How does a small protein grip a surface where greasy side chains lie among charged ones? The site here, on 2-amino-4-hydroxy-6-hydroxymethyldihydropteridine pyrophosphokinase from Acidobacteriota, spans a helix, neighboring strands and a loop. A binder that covers its nonpolar patches must also accommodate the arginines and acids around them.

The target sequence: MTSSKDALSPLRIYIELGSNLGDRERNLAEAIRRLAASRITIVSDSSVYETEPVGFEDQPWFLNQVIEAATSLDAEQTLSIFKAIEAEMGRKQSVRNGPRLIDIDLLFFGEQTIDLPHLKIPHPRAHLRRFVLAPLSEIAPDLRHPRLGKNCAELLHELQDRSQVRLFRQR

The starting design, a 79-residue minibinder: MYKELFESLSPEEQELVRKLLKEMDELLKERGVGEPSRQERKAMRYAAIAAVEEGDEEDWAEHYYREVYLPLREALRRQ

This is the structural model for those sequences.
């Protein structure tokens, strides 16, 4: 009886990967490799998109990708893994305390809503970003936003963000 | 990204990945659980690469089946 509580059913989660420094595509692949070697089961990966930086500075363009995964970890444990991978990949850059080469963001964690200072689920800007919604809609068009009630295809259709997002590598 | 990761492996590692996936296919047939879905198969592929890179090949198929595959299948198919 009690053992069933220890074997929690995994939840579907959605992960944003981004890189605009170094060998961007290799950085995405390395992040996926590290995720797959953790307690996170990758079940789908979007095409890779090249995306115009949004906001404040001239920056190199990003490569972005969305990963659908499954995990029986909770959201805080999952975030901790993402932060560890980001840190390790920074250390793995052999050129002295190099900058972080990968951003790993938690977009959705099952149907949960979480609002903590260090962890907000769904990601508070996921529905406002073309570089998120385009790859997310590719692999999970029917995924509903638990707070907004619309699915990702609808959110993408309504999106006002005019930043360029273009296919870089087909899935 | 599976293709990129697989191609980054040495030829010996690639052969081990193929061996693990073949062992998993045989196990699934023996257990009569039906064909893996597309997502279930992708998960197996990534997990096999991880197993080879970590040196966890011994008895991998049985452990993966019990600890990962069955719970994943239940979750993805929503029962």
């Amino acid at each position: 009886m009690t053992s069933s509580k220890d074997a929690l059913s995994p939840l579907r989660i959605y992960i944003e990967l981004g890189s605009n420094l170094g060998d961007r595509e290799r950085n995405l692949a390395e992040a996926i490799r590290r995720l797959a070697a953790s307690r996170i089961t990758i079940v789908s990966d979007s095409s890779v998109y090249e995306t115009e930086p949004v906001g404040f500075e001239d920056q190199p363009w990003f490569l972005n990708q969305v990963i659908e995964a499954a995990t029986s970890l909770d959201a805080e444990q999952t975030l901790s893994i993402f932060k560890a991978i980001e840190a390790e990949m920074g250390r793995k850059q052999s050129v002295r305390n190099g900058p972080r080469l990968i951003d790993i963001d938690l977009l959705f964690f099952g149907e949960q809503t979480i609002d903590l200072p260090h962890l907000k689920i769904p990601h508070p800007r996921a529905h406002l970003r073309r570089f998120v919604l385009a790859p997310l809609s590719e692999i999970a068009p029917d995924l509903r936003h638990p707070r907004l009630g619309k699915n990702c295809a609808e959110l993408l259709h309504e999106l006002q963000d005019r930043s360029q997002v273009r296919l870089f590598r087909q899935r | 990204m599976y293709k990129e990761l697989f191609e980054s492996l040495s030829p010996e590692e690639q052969e081990l990945v193929r061996k693990l996936l073949k062992e998993m296919d045989e196990l699934l047939k023996e257990r009569g659980v039906g064909e893996p879905s597309r997502q279930e198969r992708k998960a197996m592929r990534y997990a096999a690469i991880a197993a080879v890179e970590e040196g966890d090949e011994e008895d991998w198929a049985e452990h993966y089946y019990r600890e990962v595959y069955l719970p994943l299948r239940e979750a993805l198919r929503r029962q």

Every structure and every change in binding described here is computed, not measured. Each mutant is built on the running best and compared with it.

We begin with Q39E. The binder's Gln39, in helix 3, rests against the target's Val43 and hydrogen bonds to its Glu68. Applied to this binder, the mutation yields a looser predicted binder of the target. Glu39 keeps the Val43 contact and forms a salt bridge with the target's Arg12, but it also puts a negative charge beside Glu68. Trading a hydrogen bond for repulsion probably costs more than the salt bridge returns.

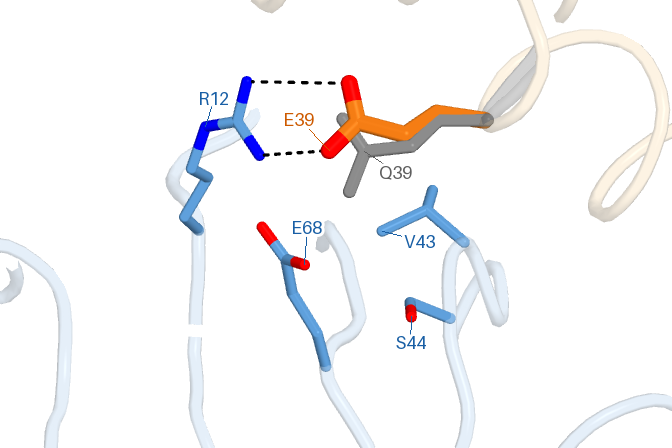
Q39E, with the old side chain in gray, the new one in orange and the target's Arg12, Val43, Ser44 and Glu68 in blue. Dashes in these pictures mark polar contacts in a single prediction; the discussion ignores those that don't recur across predictions.

A75G removes the methyl group with which the binder's Ala75, in helix 4, touches the target's Pro10. The binder bearing A75G is predicted to stick far worse than the running best. No reliable bound arrangement emerges. Glycine offers no side chain to Pro10 and tends to destabilize helices, and either could contribute.

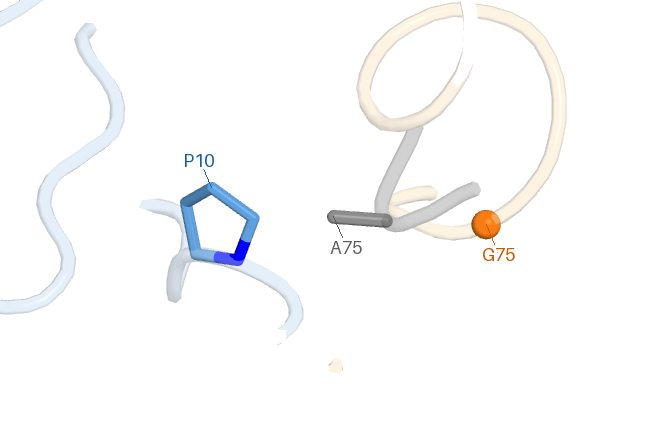
A75G beside the target's Pro10.

R18E reverses the charge of the binder's Arg18, a helix 2 residue with no lasting target contact. With R18E, the modelled complex seems more loosely bound. Glu18 makes no lasting contact either, so the interface does not explain the result.

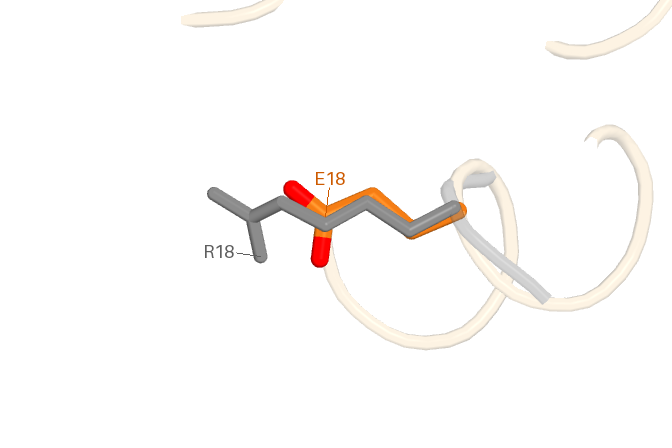
R18E, with no target residue near enough to draw.

M1K changes the binder's first residue. Met1 lies against Leu28, Ala29 and Ile32 on the target's helix and makes a backbone hydrogen bond to its Asp45. Our calculations indicate that M1K strongly disfavors complex formation. The mutant has no dependable placement on the target. Lysine is long and flexible like methionine, but its charged tip is presumably costly to bury in this nonpolar patch.

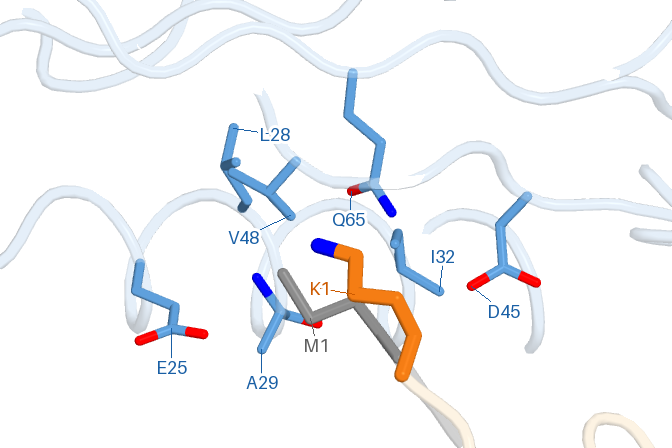
M1K laid onto the earlier design's pose, among target residues including Leu28, Ala29, Ile32 and Asp45.

Nearby in helix 1, L5E replaces the binder's Leu5, which leans on the target's Ala29 and Arg33. For this variant, binding is expected to decrease sharply relative to the running best. Its docking is too uncertain to read contacts from. An acid beside an arginine can look attractive, but leucine's job is probably to cover Ala29 and the hydrocarbon stem of Arg33.

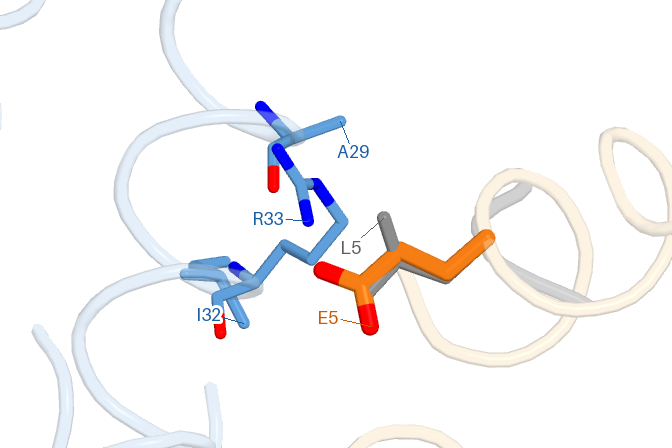
L5E laid onto the earlier design's pose, with the target's Ala29, Ile32 and Arg33.

Q39S shortens the binder's Gln39, the partner of the target's Val43 and Glu68. Relative to the running best, it makes the predicted interaction much weaker. Ser39 only grazes Val43, and the hydrogen bond to Glu68 is gone. Taken with Q39E, this suggests that the position needs both glutamine's reach and its neutral, hydrogen-donating tip.

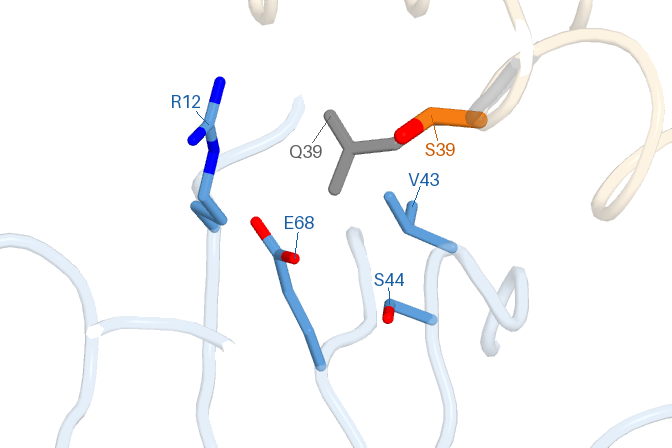
Q39S with the target's Arg12, Val43, Ser44 and Glu68.

L72Y puts an aromatic ring in place of the binder's Leu72, which sits in helix 4 against the target's Thr41 and Val43. The mutation yields a far looser binder in the calculations, which settle on no convincing complex. A long, rigid tyrosine may not fit where leucine meets these strand residues.

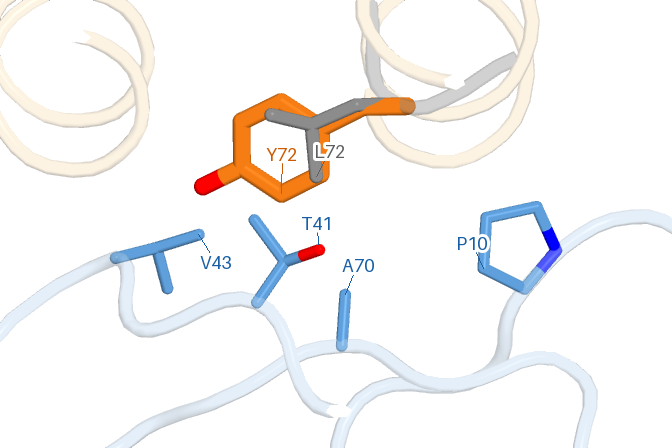
L72Y laid onto the earlier design's pose, with the target's Pro10, Thr41, Val43 and Ala70.

A75L enlarges the binder's Ala75, whose partner is the target's Pro10. The binder bearing A75L is predicted to stick far better than the running best. Leu75 keeps Pro10 and extends to the target's Leu11 and Arg12, while the binder's Leu76 stops packing against Arg12. Leucine likely covers nonpolar surface that alanine cannot reach, and unlike glycine it suits a helix. This mutant becomes the running best.

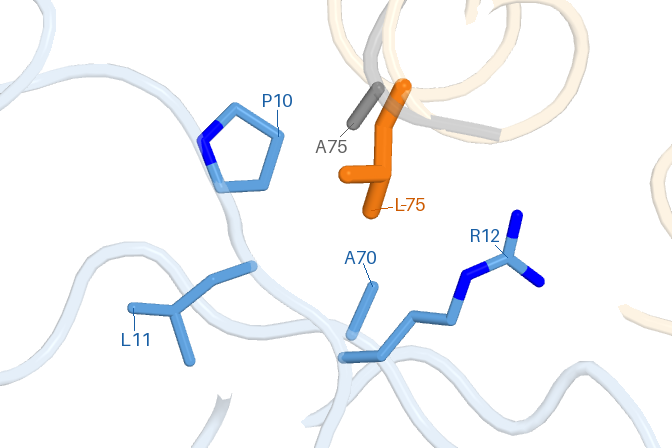
A75L with the target's Pro10, Leu11, Arg12 and Ala70.

R41V swaps out the binder's Arg41, which belongs to helix 3 but has no persistent hold on the target. With R41V, the modelled complex seems about as tightly bound. Val41 is similarly unengaged, which fits the lack of change, and the mutation is not carried forward.

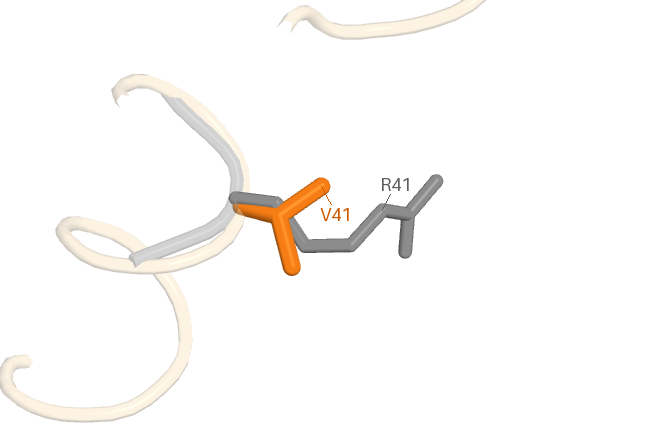
R41V, with no target residue within drawing range.

E53V replaces the binder's Glu53, in helix 3, which both lies against the target's Arg33 and forms a salt bridge with it. Our calculations indicate that E53V favors complex formation. Val53 still rests on Arg33, and the binder's Glu54 takes over the salt bridge while touching the target's Ala37. The binder's Ala50 gains contact with the target's Ala36, though Leu75 lets go of Arg12. A plausible reading is that valine covers the arginine's stem while its neighbor handles the charge, letting the helices settle together. The running best now carries A75L+E53V.

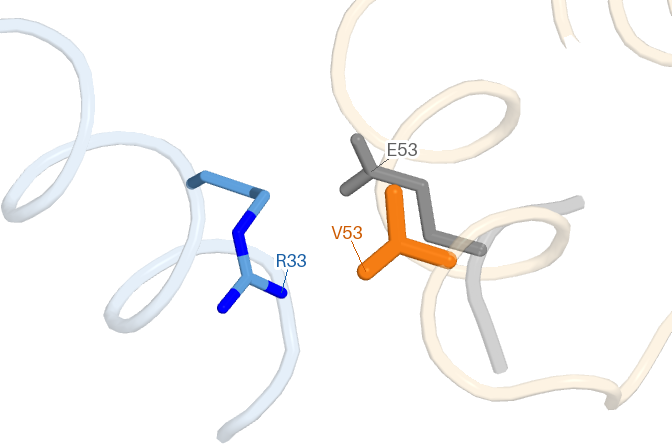
E53V beside the target's Arg33.

On this background, L72Y again replaces the binder's Leu72, the contact with the target's Thr41 and Val43. Binding is expected to decrease greatly relative to the running best. Tyr72 lies against the target's Pro10 and Ala70 instead. Leu75 gains a backbone hydrogen bond to Arg12, but the binder loses hydrogen bonds from its Gln39 to Glu68 and from its Ala43 backbone to that of Ile42. The ring seems to nudge helix 3 off the target's strands, consistent with a poor fit in both backgrounds.

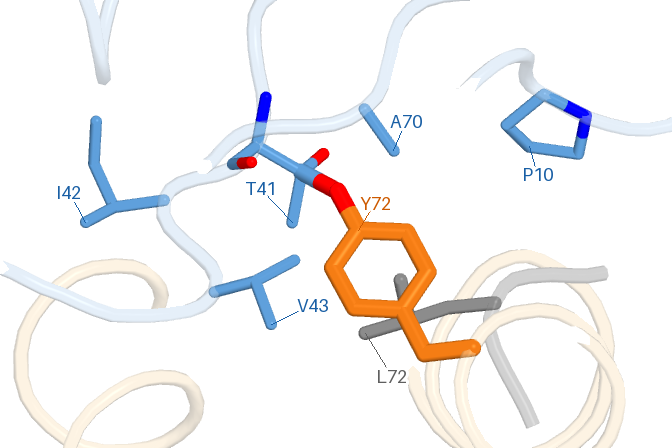
L72Y with the target's Pro10, Thr41, Ile42, Val43 and Ala70.

M1R revisits the binder's Met1, which now touches the target's Glu25 and Gln65 as well as Leu28, Ala29, Ile32 and Asp45. Relative to the running best, M1R makes the predicted interaction much weaker. Arg1 merely brushes Ala29, Ile32 and Asp45. As with lysine, the nearby acids apparently cannot compensate for placing a charge on a greasy patch.

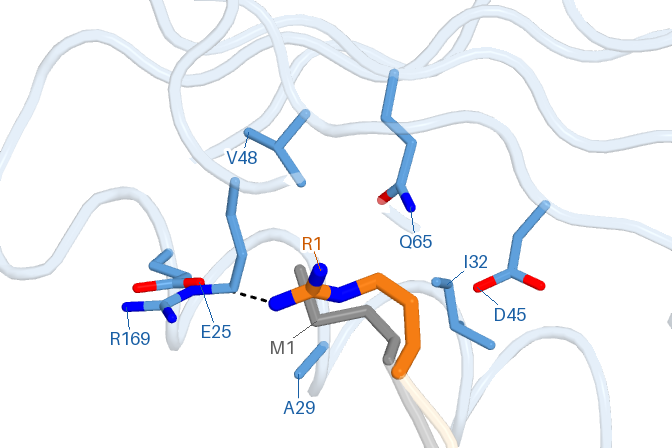
M1R among target residues including Glu25, Ala29, Ile32 and Asp45.

E54W exchanges the binder's Glu54, which pairs with the target's Arg33 and touches its Ala37, for tryptophan. Applied to this binder, it yields a much looser predicted complex. Trp54 keeps Ala37 but loses the salt bridge. Elsewhere, Leu75 regains the target's Arg12 and Met1 loses its Glu25 contact. With Glu53 already replaced, the mutation probably leaves Arg33 without an acidic partner on the binder.

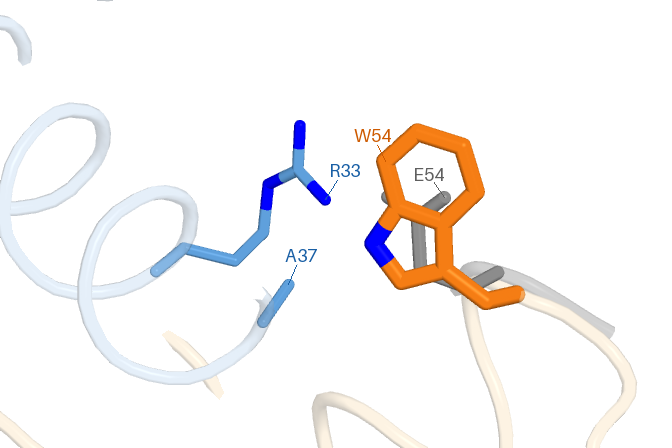
E54W with the target's Arg33 and Ala37.

L75Q puts a polar side chain of similar size in place of the binder's Leu75, which covers the target's Pro10 and Leu11. The binder bearing L75Q is predicted to stick far worse than the running best, and its position on the target becomes uncertain. Alongside glycine, alanine and leucine, this result suggests that the position rewards nonpolar bulk rather than size alone.

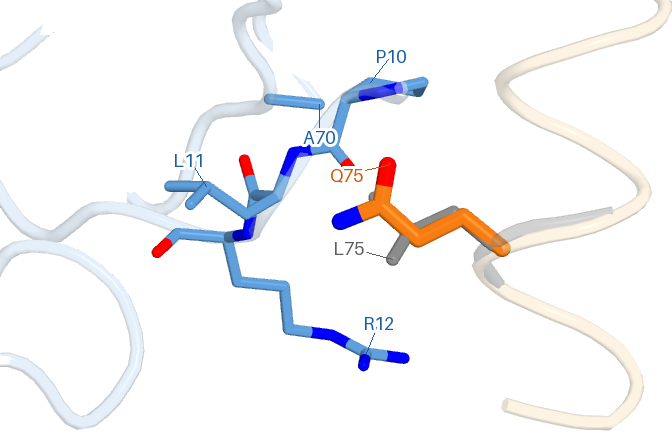
L75Q laid onto the earlier design's pose, with the target's Pro10, Leu11, Arg12 and Ala70.

P71V changes the binder's Pro71, which meets the target's Pro10 from helix 4. With P71V, the modelled complex seems far more loosely bound. No trustworthy binding geometry is found, so contacts cannot supply a reason. Valine is also nonpolar, which hints that proline's ring shape or its effect on the helix matters.

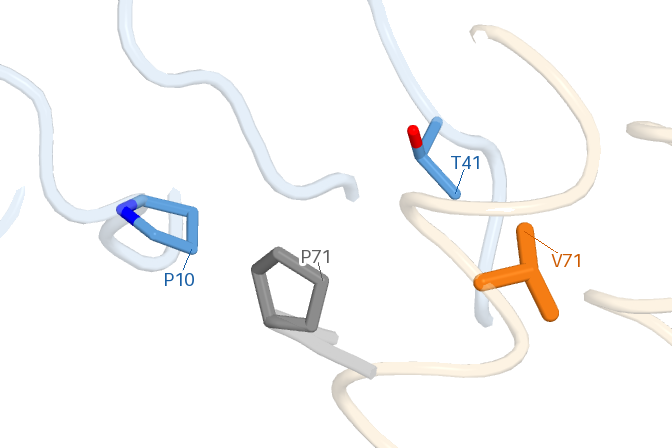
P71V laid onto the earlier design's pose, with the target's Pro10 and Thr41.

The best design overall carries A75L+E53V. It has a confidently modelled interface and is predicted to bind far better than the starting design.

Its sequence: MYKELFESLSPEEQELVRKLLKEMDELLKERGVGEPSRQERKAMRYAAIAAVVEGDEEDWAEHYYREVYLPLRELLRRQ

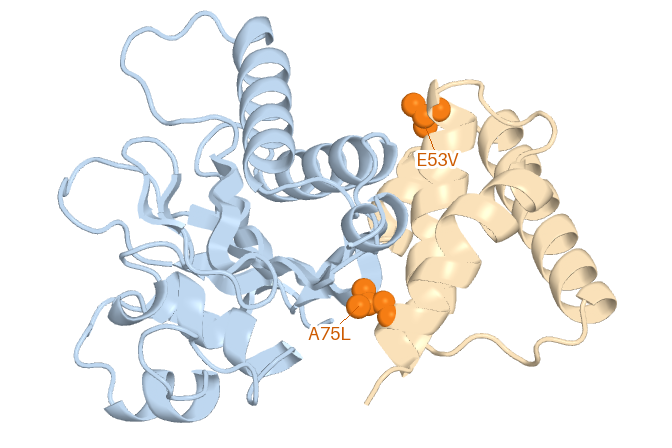
The final complex, with the target in pale blue, the binder in pale orange and the side chains that differ from the start as orange spheres.

So what does this target want? Along its helix, the predictions favor nonpolar cover from the binder's Met1 and Leu5 over Leu28, Ala29 and Ile32. They also favor dividing the work at the target's Arg33 between a small nonpolar residue, the binder's Val53, and an acid, its Glu54. Around the target's Pro10, Leu11, Thr41 and Val43, they favor the binder's Pro71, Leu72 and Leu75, and facing the target's Glu68 they favor the long, neutral Gln39. The binder's Lys42 and Tyr46 also engage the target's Asp45 in the model, though neither is tested by mutation.

The predictions argue against a positive charge at binder position 1, an acid at 5, an acid or serine at 39, tryptophan at 54, valine at 71, tyrosine at 72, and glycine or glutamine at 75. Overall, they favor well-fitted nonpolar side chains on the greasy patches, with polar partners kept for the charges beside them.